The binder covered a surface of ClpC, the ATP-binding subunit of the Clp protease from Streptosporangiaceae, where helices lie beside an aromatic-bearing loop. The binder was a nanobody, and both chains are numbered sequentially as shown. All structures, and all verdicts on whether an edit strengthened, weakened or preserved binding, came from computation rather than measurement.

Target: MFEKFTDRARQVVILSQNEARTLGHGSIDTEHILLGLLREGGGLAAQVLTSLGLSLEDVRLRVKEIVGHGQSAPPEFLPYTAAAGAVLQSSNQESAQRGHDRIGTEHILLALLRDRGSVAAQILVACGLDNDRVARATEELVRQYYPAG

Starting nanobody: DVQLVESGGGSVQAGGSLRLSCAASGKTLSDLTVGWFRQAPGKEREGVAAGYMGSPSPYYADSVKGRFTVSLDNAENTVYLQMNSLKPEDTALYYCAAIEDPVSGLAAFFVMKYWGQGTQVTVSS

The predicted pose of the binder on its target:
Amino acid sequence: MFEKFTDRARQVVILSQNEARTLGHGSIDTEHILLGLLREGGGLAAQVLTSLGLSLEDVRLRVKEIVGHGQSAPPEFLPYTAAAGAVLQSSNQESAQRGHDRIGTEHILLALLRDRGSVAAQILVACGLDNDRVARATEELVRQYYPAG
Amino acid sequence: DVQLVESGGGSVQAGGSLRLSCAASGKTLSDLTVGWFRQAPGKEREGVAAGYMGSPSPYYADSVKGRFTVSLDNAENTVYLQMNSLKPEDTALYYCAAIEDPVSGLAAFFVMKYWGQGTQVTVSS
Repeated sequence: MFEKFTDRARQVVILSQNEARTLGHGSIDTEHILLGLLREGGGLAAQVLTSLGLSLEDVRLRVKEIVGHGQSAPPEFLPYTAAAGAVLQSSNQESAQRGHDRIGTEHILLALLRDRGSVAAQILVACGLDNDRVARATEELVRQYYPAG
Repeated sequence: DVQLVESGGGSVQAGGSLRLSCAASGKTLSDLTVGWFRQAPGKEREGVAAGYMGSPSPYYADSVKGRFTVSLDNAENTVYLQMNSLKPEDTALYYCAAIEDPVSGLAAFFVMKYWGQGTQVTVSS
């Protein structure tokens, strides 16, 4: 039985739900995936995001400013929004179209960046970036990391 | 580490029912996120149903919602997949999978760490 998600990519998923719970939000959405990528901290996605000047604390502040803080005791398990579910499903496509065996944090980030209308995209704009700039930086790092091709 | 063994597969006519079992050793299933997956010949493996076994609300793929039910037997440390109203397109090798972390909803289909060997379900028309 083969596993597609790397250990770091699994951790991003787990941390995304933890970020939504900590903020008291009623669902897991694209901004929580962005927070999860930064909170994981060690994968290619975190390397790109921090190289562009993002920090977990600044992004968390922007999430609170744009989305607000929710309830102090949200349900143990939160539903995924359609947008966040699509990111997870599309991460496989990002890996497969590049001929990669696994789904890493970089593939989650690339999938996240496909949706320019998401809350995650609004947060990037608030931080002085945009999806296209982040995607170009991610593609360059992925090309260096996976040189065969 | 968690060891998972599926059983209960077999052949059934369309409209029939089967119950699959996933027995675990090494850890108590009520502390895990557990899911059922299937792979038809020539297709990619897909999630069928999954959830944290300490919660009453498993997530179901749209193709099985209303027909399949996940349940836990704590005494036997076994998770069941009750499959009703079976269709020929449900024919597949069915796998049980698990991870230690509580994982919500659709995300459970992407993060599984421990896998069983699978049990074959064949639905004839």

Initially, the nanobody's CDR3 loop lay across the target's helical residues, including R10, V13, I14 and Q17, and reached its loop residue Y80. CDR2 rested against target F77.

## Step 1: L106→E

Next to the starting design, the L106→E variant was predicted to bind better, and it became the running best. In CDR3, leucine had touched target G85 and Q89; glutamate instead lay against Y80, and the pose shifted. Binder Y52 and P102 lost contacts, while framework F37 reached target F2, S57 hydrogen-bonded to target E76, and Y59 met target F77. The gain may have reflected this broader repositioning.

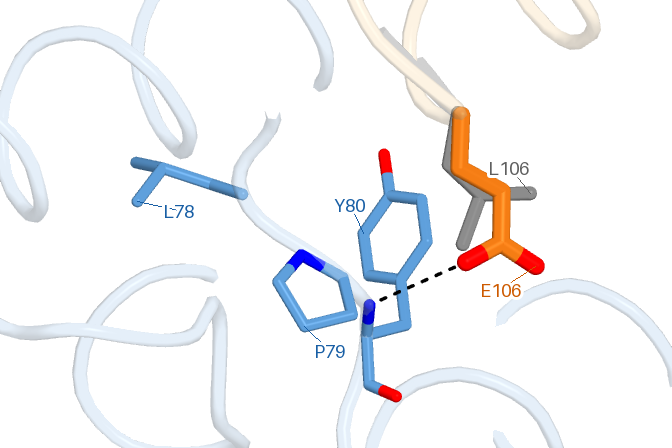
L106→E near target L78, P79 and Y80, with the old binder laid onto the new pose (old side chain gray, new orange, target blue). Only one of the repeated predictions is pictured each time, with dashes for its possible hydrogen bonds; the text goes by what most predictions agree on, which may be fewer bonds.

## Step 2: S104→Q

Against the target, S104→Q made for an essentially unchanged binder in the prediction and was not kept. This CDR3 position retained its backbone hydrogen bond to target Q17 but lost its bond to R21, suggesting that the latter was dispensable or offset by binder S57 newly touching target F77.

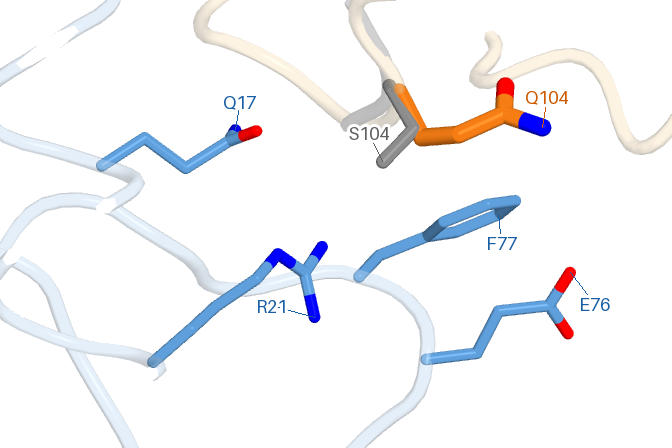
S104→Q with target Q17, R21, E76 and F77.

## Step 3: P58→R + E106→L

In simulations of the complex, P58→R + E106→L was predicted to bind less favorably than the running best and was dropped. CDR2 position 58 lost its faint contact with target F77, and the restored leucine left Y80 for G85. The pose shifted and CDR2 reverted to its starting contacts, consistent with undoing the first step.

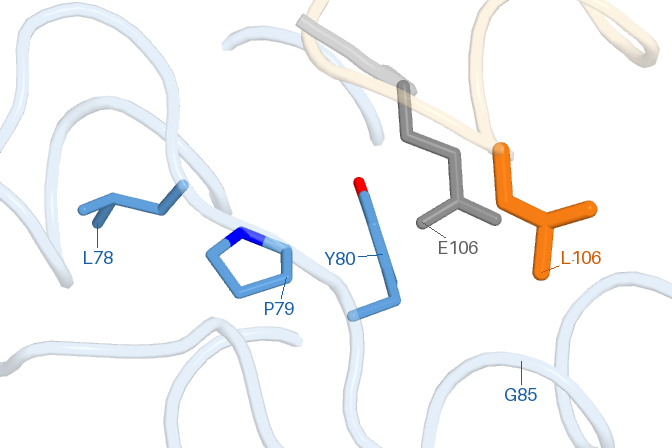
E106→L with target L78, P79, Y80 and G85.

## Step 4: S57→N + A107→I

Next to the running best, the S57→N + A107→I variant was predicted to bind worse and was discarded. Asparagine touched target F77 but lacked serine's hydrogen bond to E76. Isoleucine extended alanine's contact with target Y80 to V13, Q17 and I28, yet binder S104 lost its backbone bond to Q17, possibly through crowding.

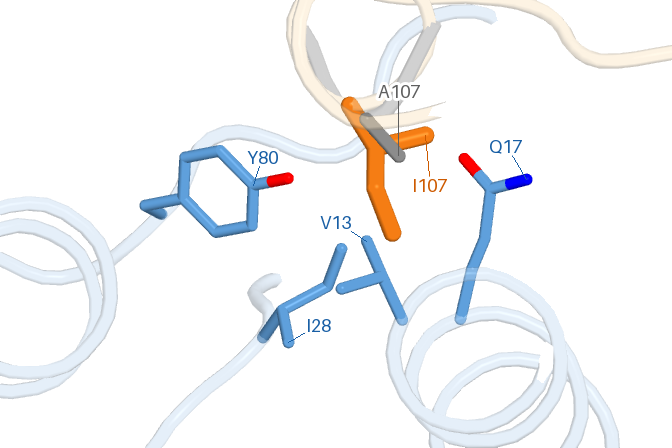
A107→I among target V13, Q17, I28 and Y80.

## Step 5: G105→I

G105→I made for a far worse predicted binder and was not retained. The CDR3 glycine had grazed target F77; isoleucine found no lasting partner. The pose shifted, costing binder F37, S57 and Y59 their contacts. The loop may have needed glycine's small size or backbone freedom.

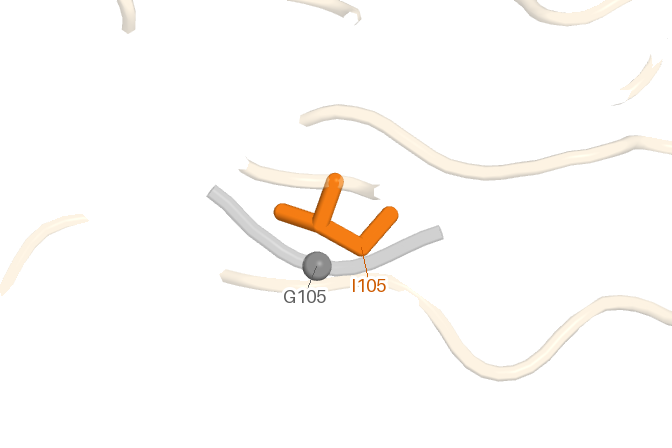
G105→I, with the old binder laid onto the new pose and no target residue near enough to draw.

## Step 6: D101→F + A107→Y

In the modelled complex, D101→F + A107→Y was expected to bind far less favorably than the running best and was dropped. These CDR3 positions had touched target I14 and Y80, respectively, but the variant could not be placed reliably. Either aromatic ring might have been too bulky.

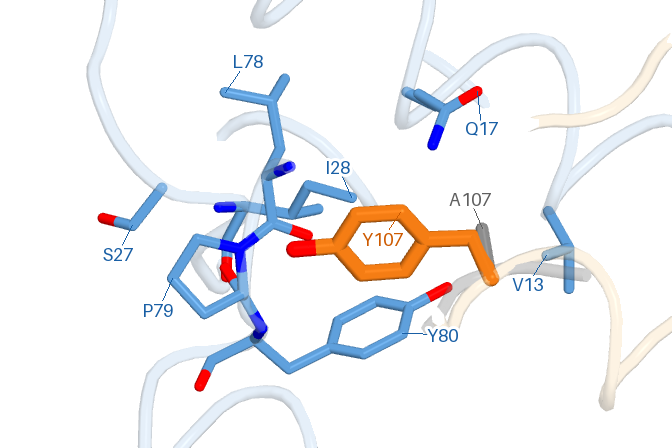
A107→Y, laid onto the earlier pose, near target V13, Q17, I28 and Y80.

## Step 7: I99→T + F110→Y

Next to the running best, the I99→T + F110→Y variant was predicted to bind better and replaced it. In CDR3, threonine gave up isoleucine's marginal contact with target R10. Tyrosine kept phenylalanine's place among target F2, F5, V13, Y80 and L88 and added a hydrogen bond to Q89. A hydroxyl at the rim of this hydrophobic pocket plausibly helped, though neither edit was tested alone.

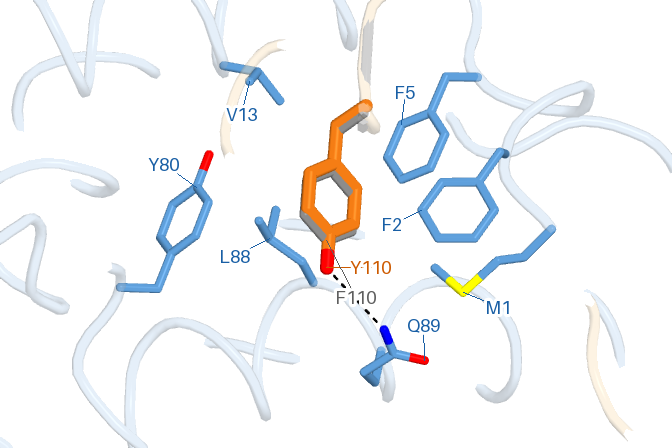
F110→Y among target F2, F5, V13, Y80, L88 and Q89.

## Step 8: V111→Y

Against the target, V111→Y made for a far worse computed binder and was set aside. The CDR3 valine had nestled against target V13 and I14, whereas tyrosine yielded no dependable pose. The helix face probably left too little room for the ring.

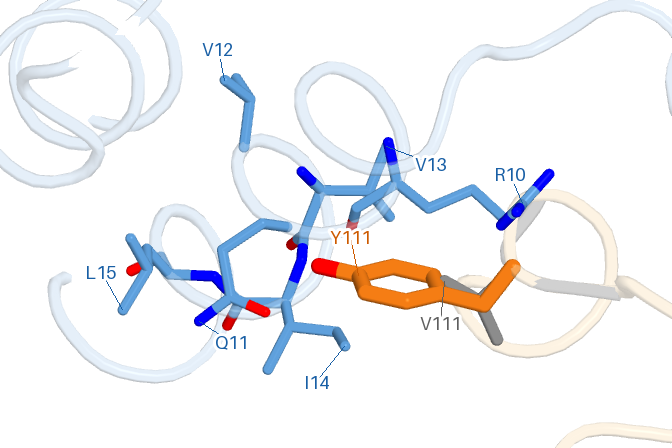
V111→Y, laid onto the earlier pose, beside target R10, V13 and I14.

## Step 9: F109→S + M112→F

In simulations, F109→S + M112→F was predicted to bind far less favorably than the running best and was discarded. Within CDR3, F109 had rested on target F2, and M112 had brushed F2 and R10. The variant's placement was uncertain, perhaps because serine removed an aromatic contact or phenylalanine crowded the site.

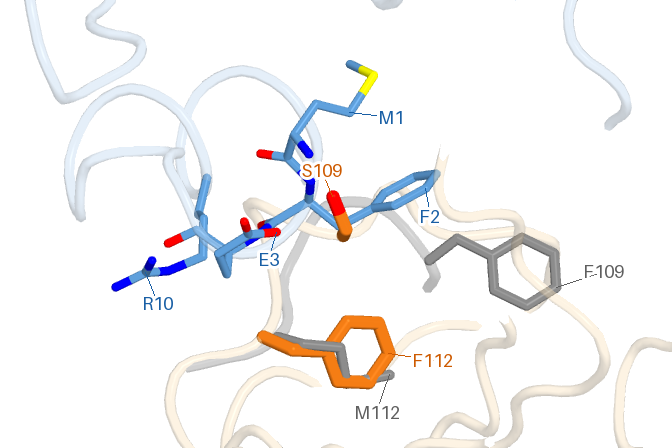
F109→S + M112→F, laid onto the earlier pose, near target M1, F2, E3 and R10.

## Step 10: S57→N

Next to the running best, the S57→N variant was predicted to bind about equally well and was not adopted. Like serine, asparagine hydrogen-bonded to target E76 and touched F77. This pointed to A107→I as the likelier liability in step 4, although the background had since changed.

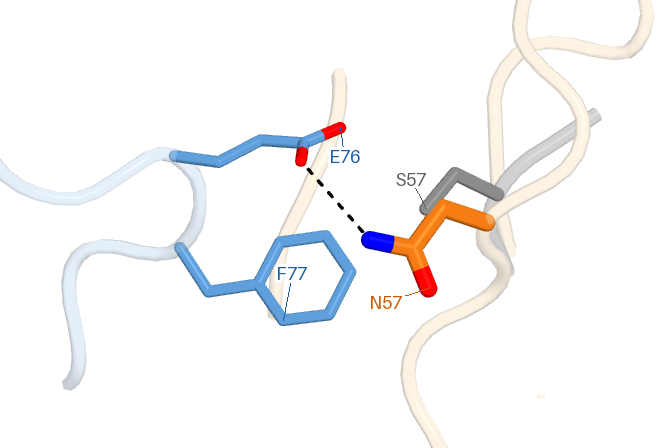
S57→N with target E76 and F77.

## Step 11: P58→M + A107→L

P58→M + A107→L made for a far worse modelled binder and was dropped. The nanobody adopted a different pose, with methionine away from target F77 and leucine against F2, R10 and V13 instead of Y80. Enlarging position 107 had again accompanied a loss, suggesting a tight space there.

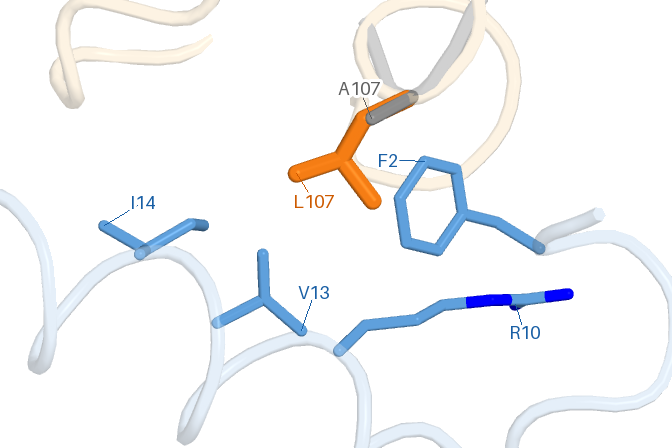
A107→L near target F2, R10, V13 and I14, with the old binder laid onto the new pose.

## Step 12: V111→D + M112→W

In simulations, V111→D + M112→W was computed to bind far less favorably than the running best and was not kept. No credible pose emerged. Aspartate may have been ill-suited to valine's greasy contact with target V13 and I14, or tryptophan too large for methionine's place beside F2 and R10.

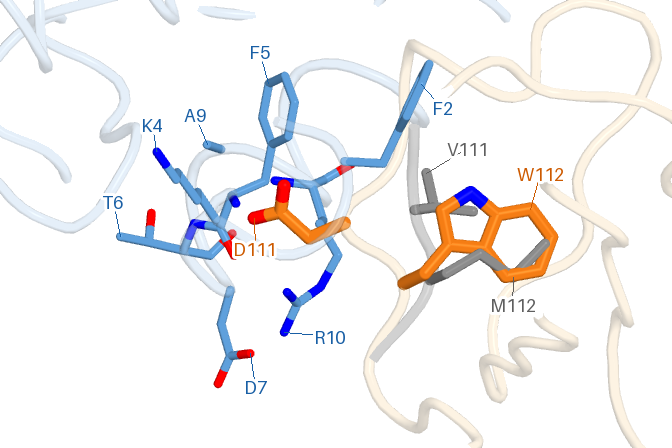
V111→D + M112→W, laid onto the earlier pose, near target F2, F5, D7 and R10.

## Step 13: S57→L + Y110→K

Next to the running best, the S57→L + Y110→K variant was predicted to bind far worse and was discarded. Its position on the target was unresolved. Leucine's side chain could not reproduce the hydrogen bond to target E76, and lysine would have put a charge into the hydrophobic pocket; either could have been responsible.

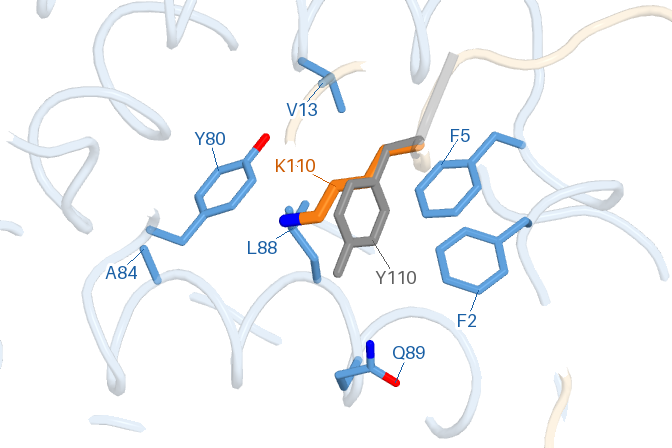
Y110→K, laid onto the earlier pose, among target F2, F5, V13, Y80 and L88.

## Step 14: P58→R + P102→E

Against the target, P58→R + P102→E made for a better predicted binder, which became the running best. Position 58 still only skimmed target F77, and CDR3 position 102 had no persistent contact before or after. The contacts did not explain the gain.

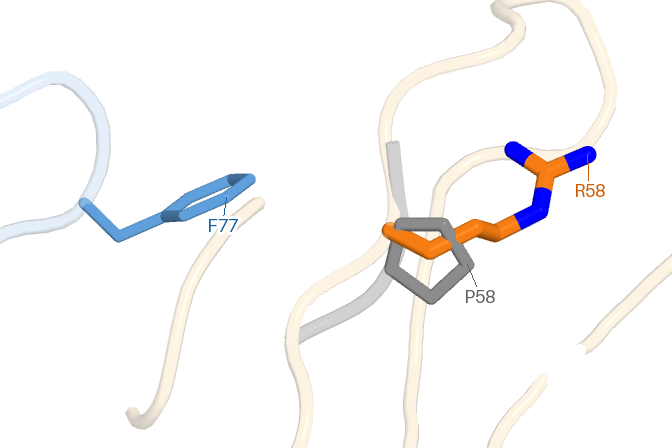
P58→R beside target F77.

## Step 15: G105→M + F109→D

In simulations, G105→M + F109→D was predicted to bind far less favorably than the running best and was dropped. Methionine lost glycine's light touch on target F77, and aspartate traded the aromatic contact with F2 for a salt bridge to K4. As the pose shifted, framework F37 and R45 lost their packing against target F2, and R45 left target E3 for the like-charged K4. The new bridge apparently could not compensate.

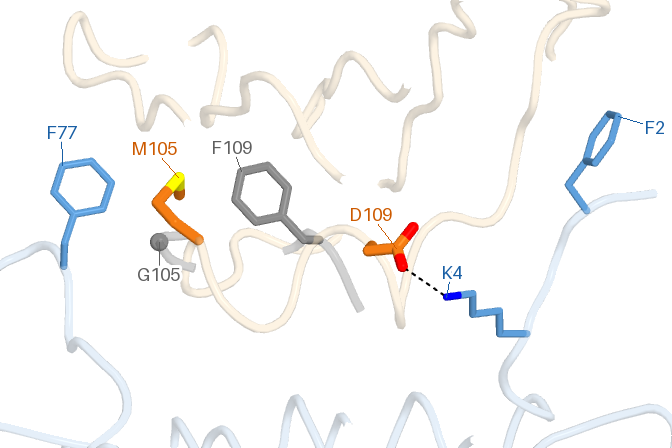
G105→M + F109→D with target F2, K4 and F77.

## The resulting design

The best design came from step 14 and carried P58→R + I99→T + P102→E + L106→E + F110→Y. It was predicted to bind far better than the start, with a confidently modelled interface.

Final nanobody: DVQLVESGGGSVQAGGSLRLSCAASGKTLSDLTVGWFRQAPGKEREGVAAGYMGSPSRYYADSVKGRFTVSLDNAENTVYLQMNSLKPEDTALYYCAATEDEVSGEAAFYVMKYWGQGTQVTVSS

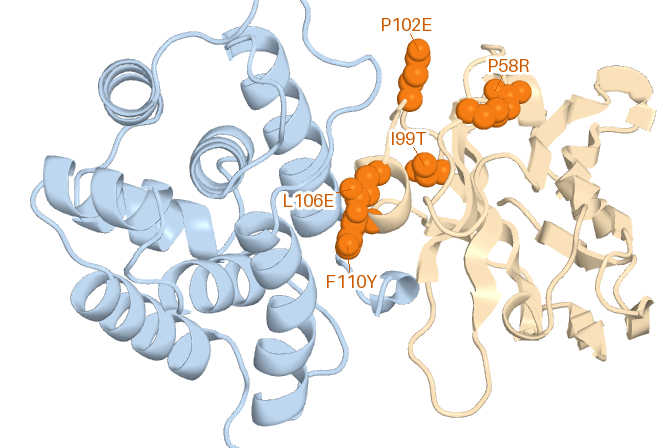
The final complex, with the target pale blue, the binder pale orange and side chains differing from the start as orange spheres.

The predictions favored an aromatic at binder position 110, filling the pocket of target F2, F5, V13, Y80 and L88. Tyrosine was retained there, although its bond to Q89 was not evident in the final model. Binder F109 and framework F37, R45 and W115 surrounded target F2, with R45 also pairing with E3. A compact hydrophobic residue at binder 111 suited target V13 and I14, and binder backbone groups at 104 and 112 bonded to target Q17 and R10.

Along the target's loop, the models favored binder E106 against Y80 and hydrogen-bonded to its backbone, a small polar residue at binder 57 for E76, and binder Y59 against F77. They argued against bulk at binder 105 and 111. On the evidence of paired edits only, they also disfavored enlarging 107, placing aromatics at 101 or 112, removing the ring at 109, and introducing charge at 110 or 111.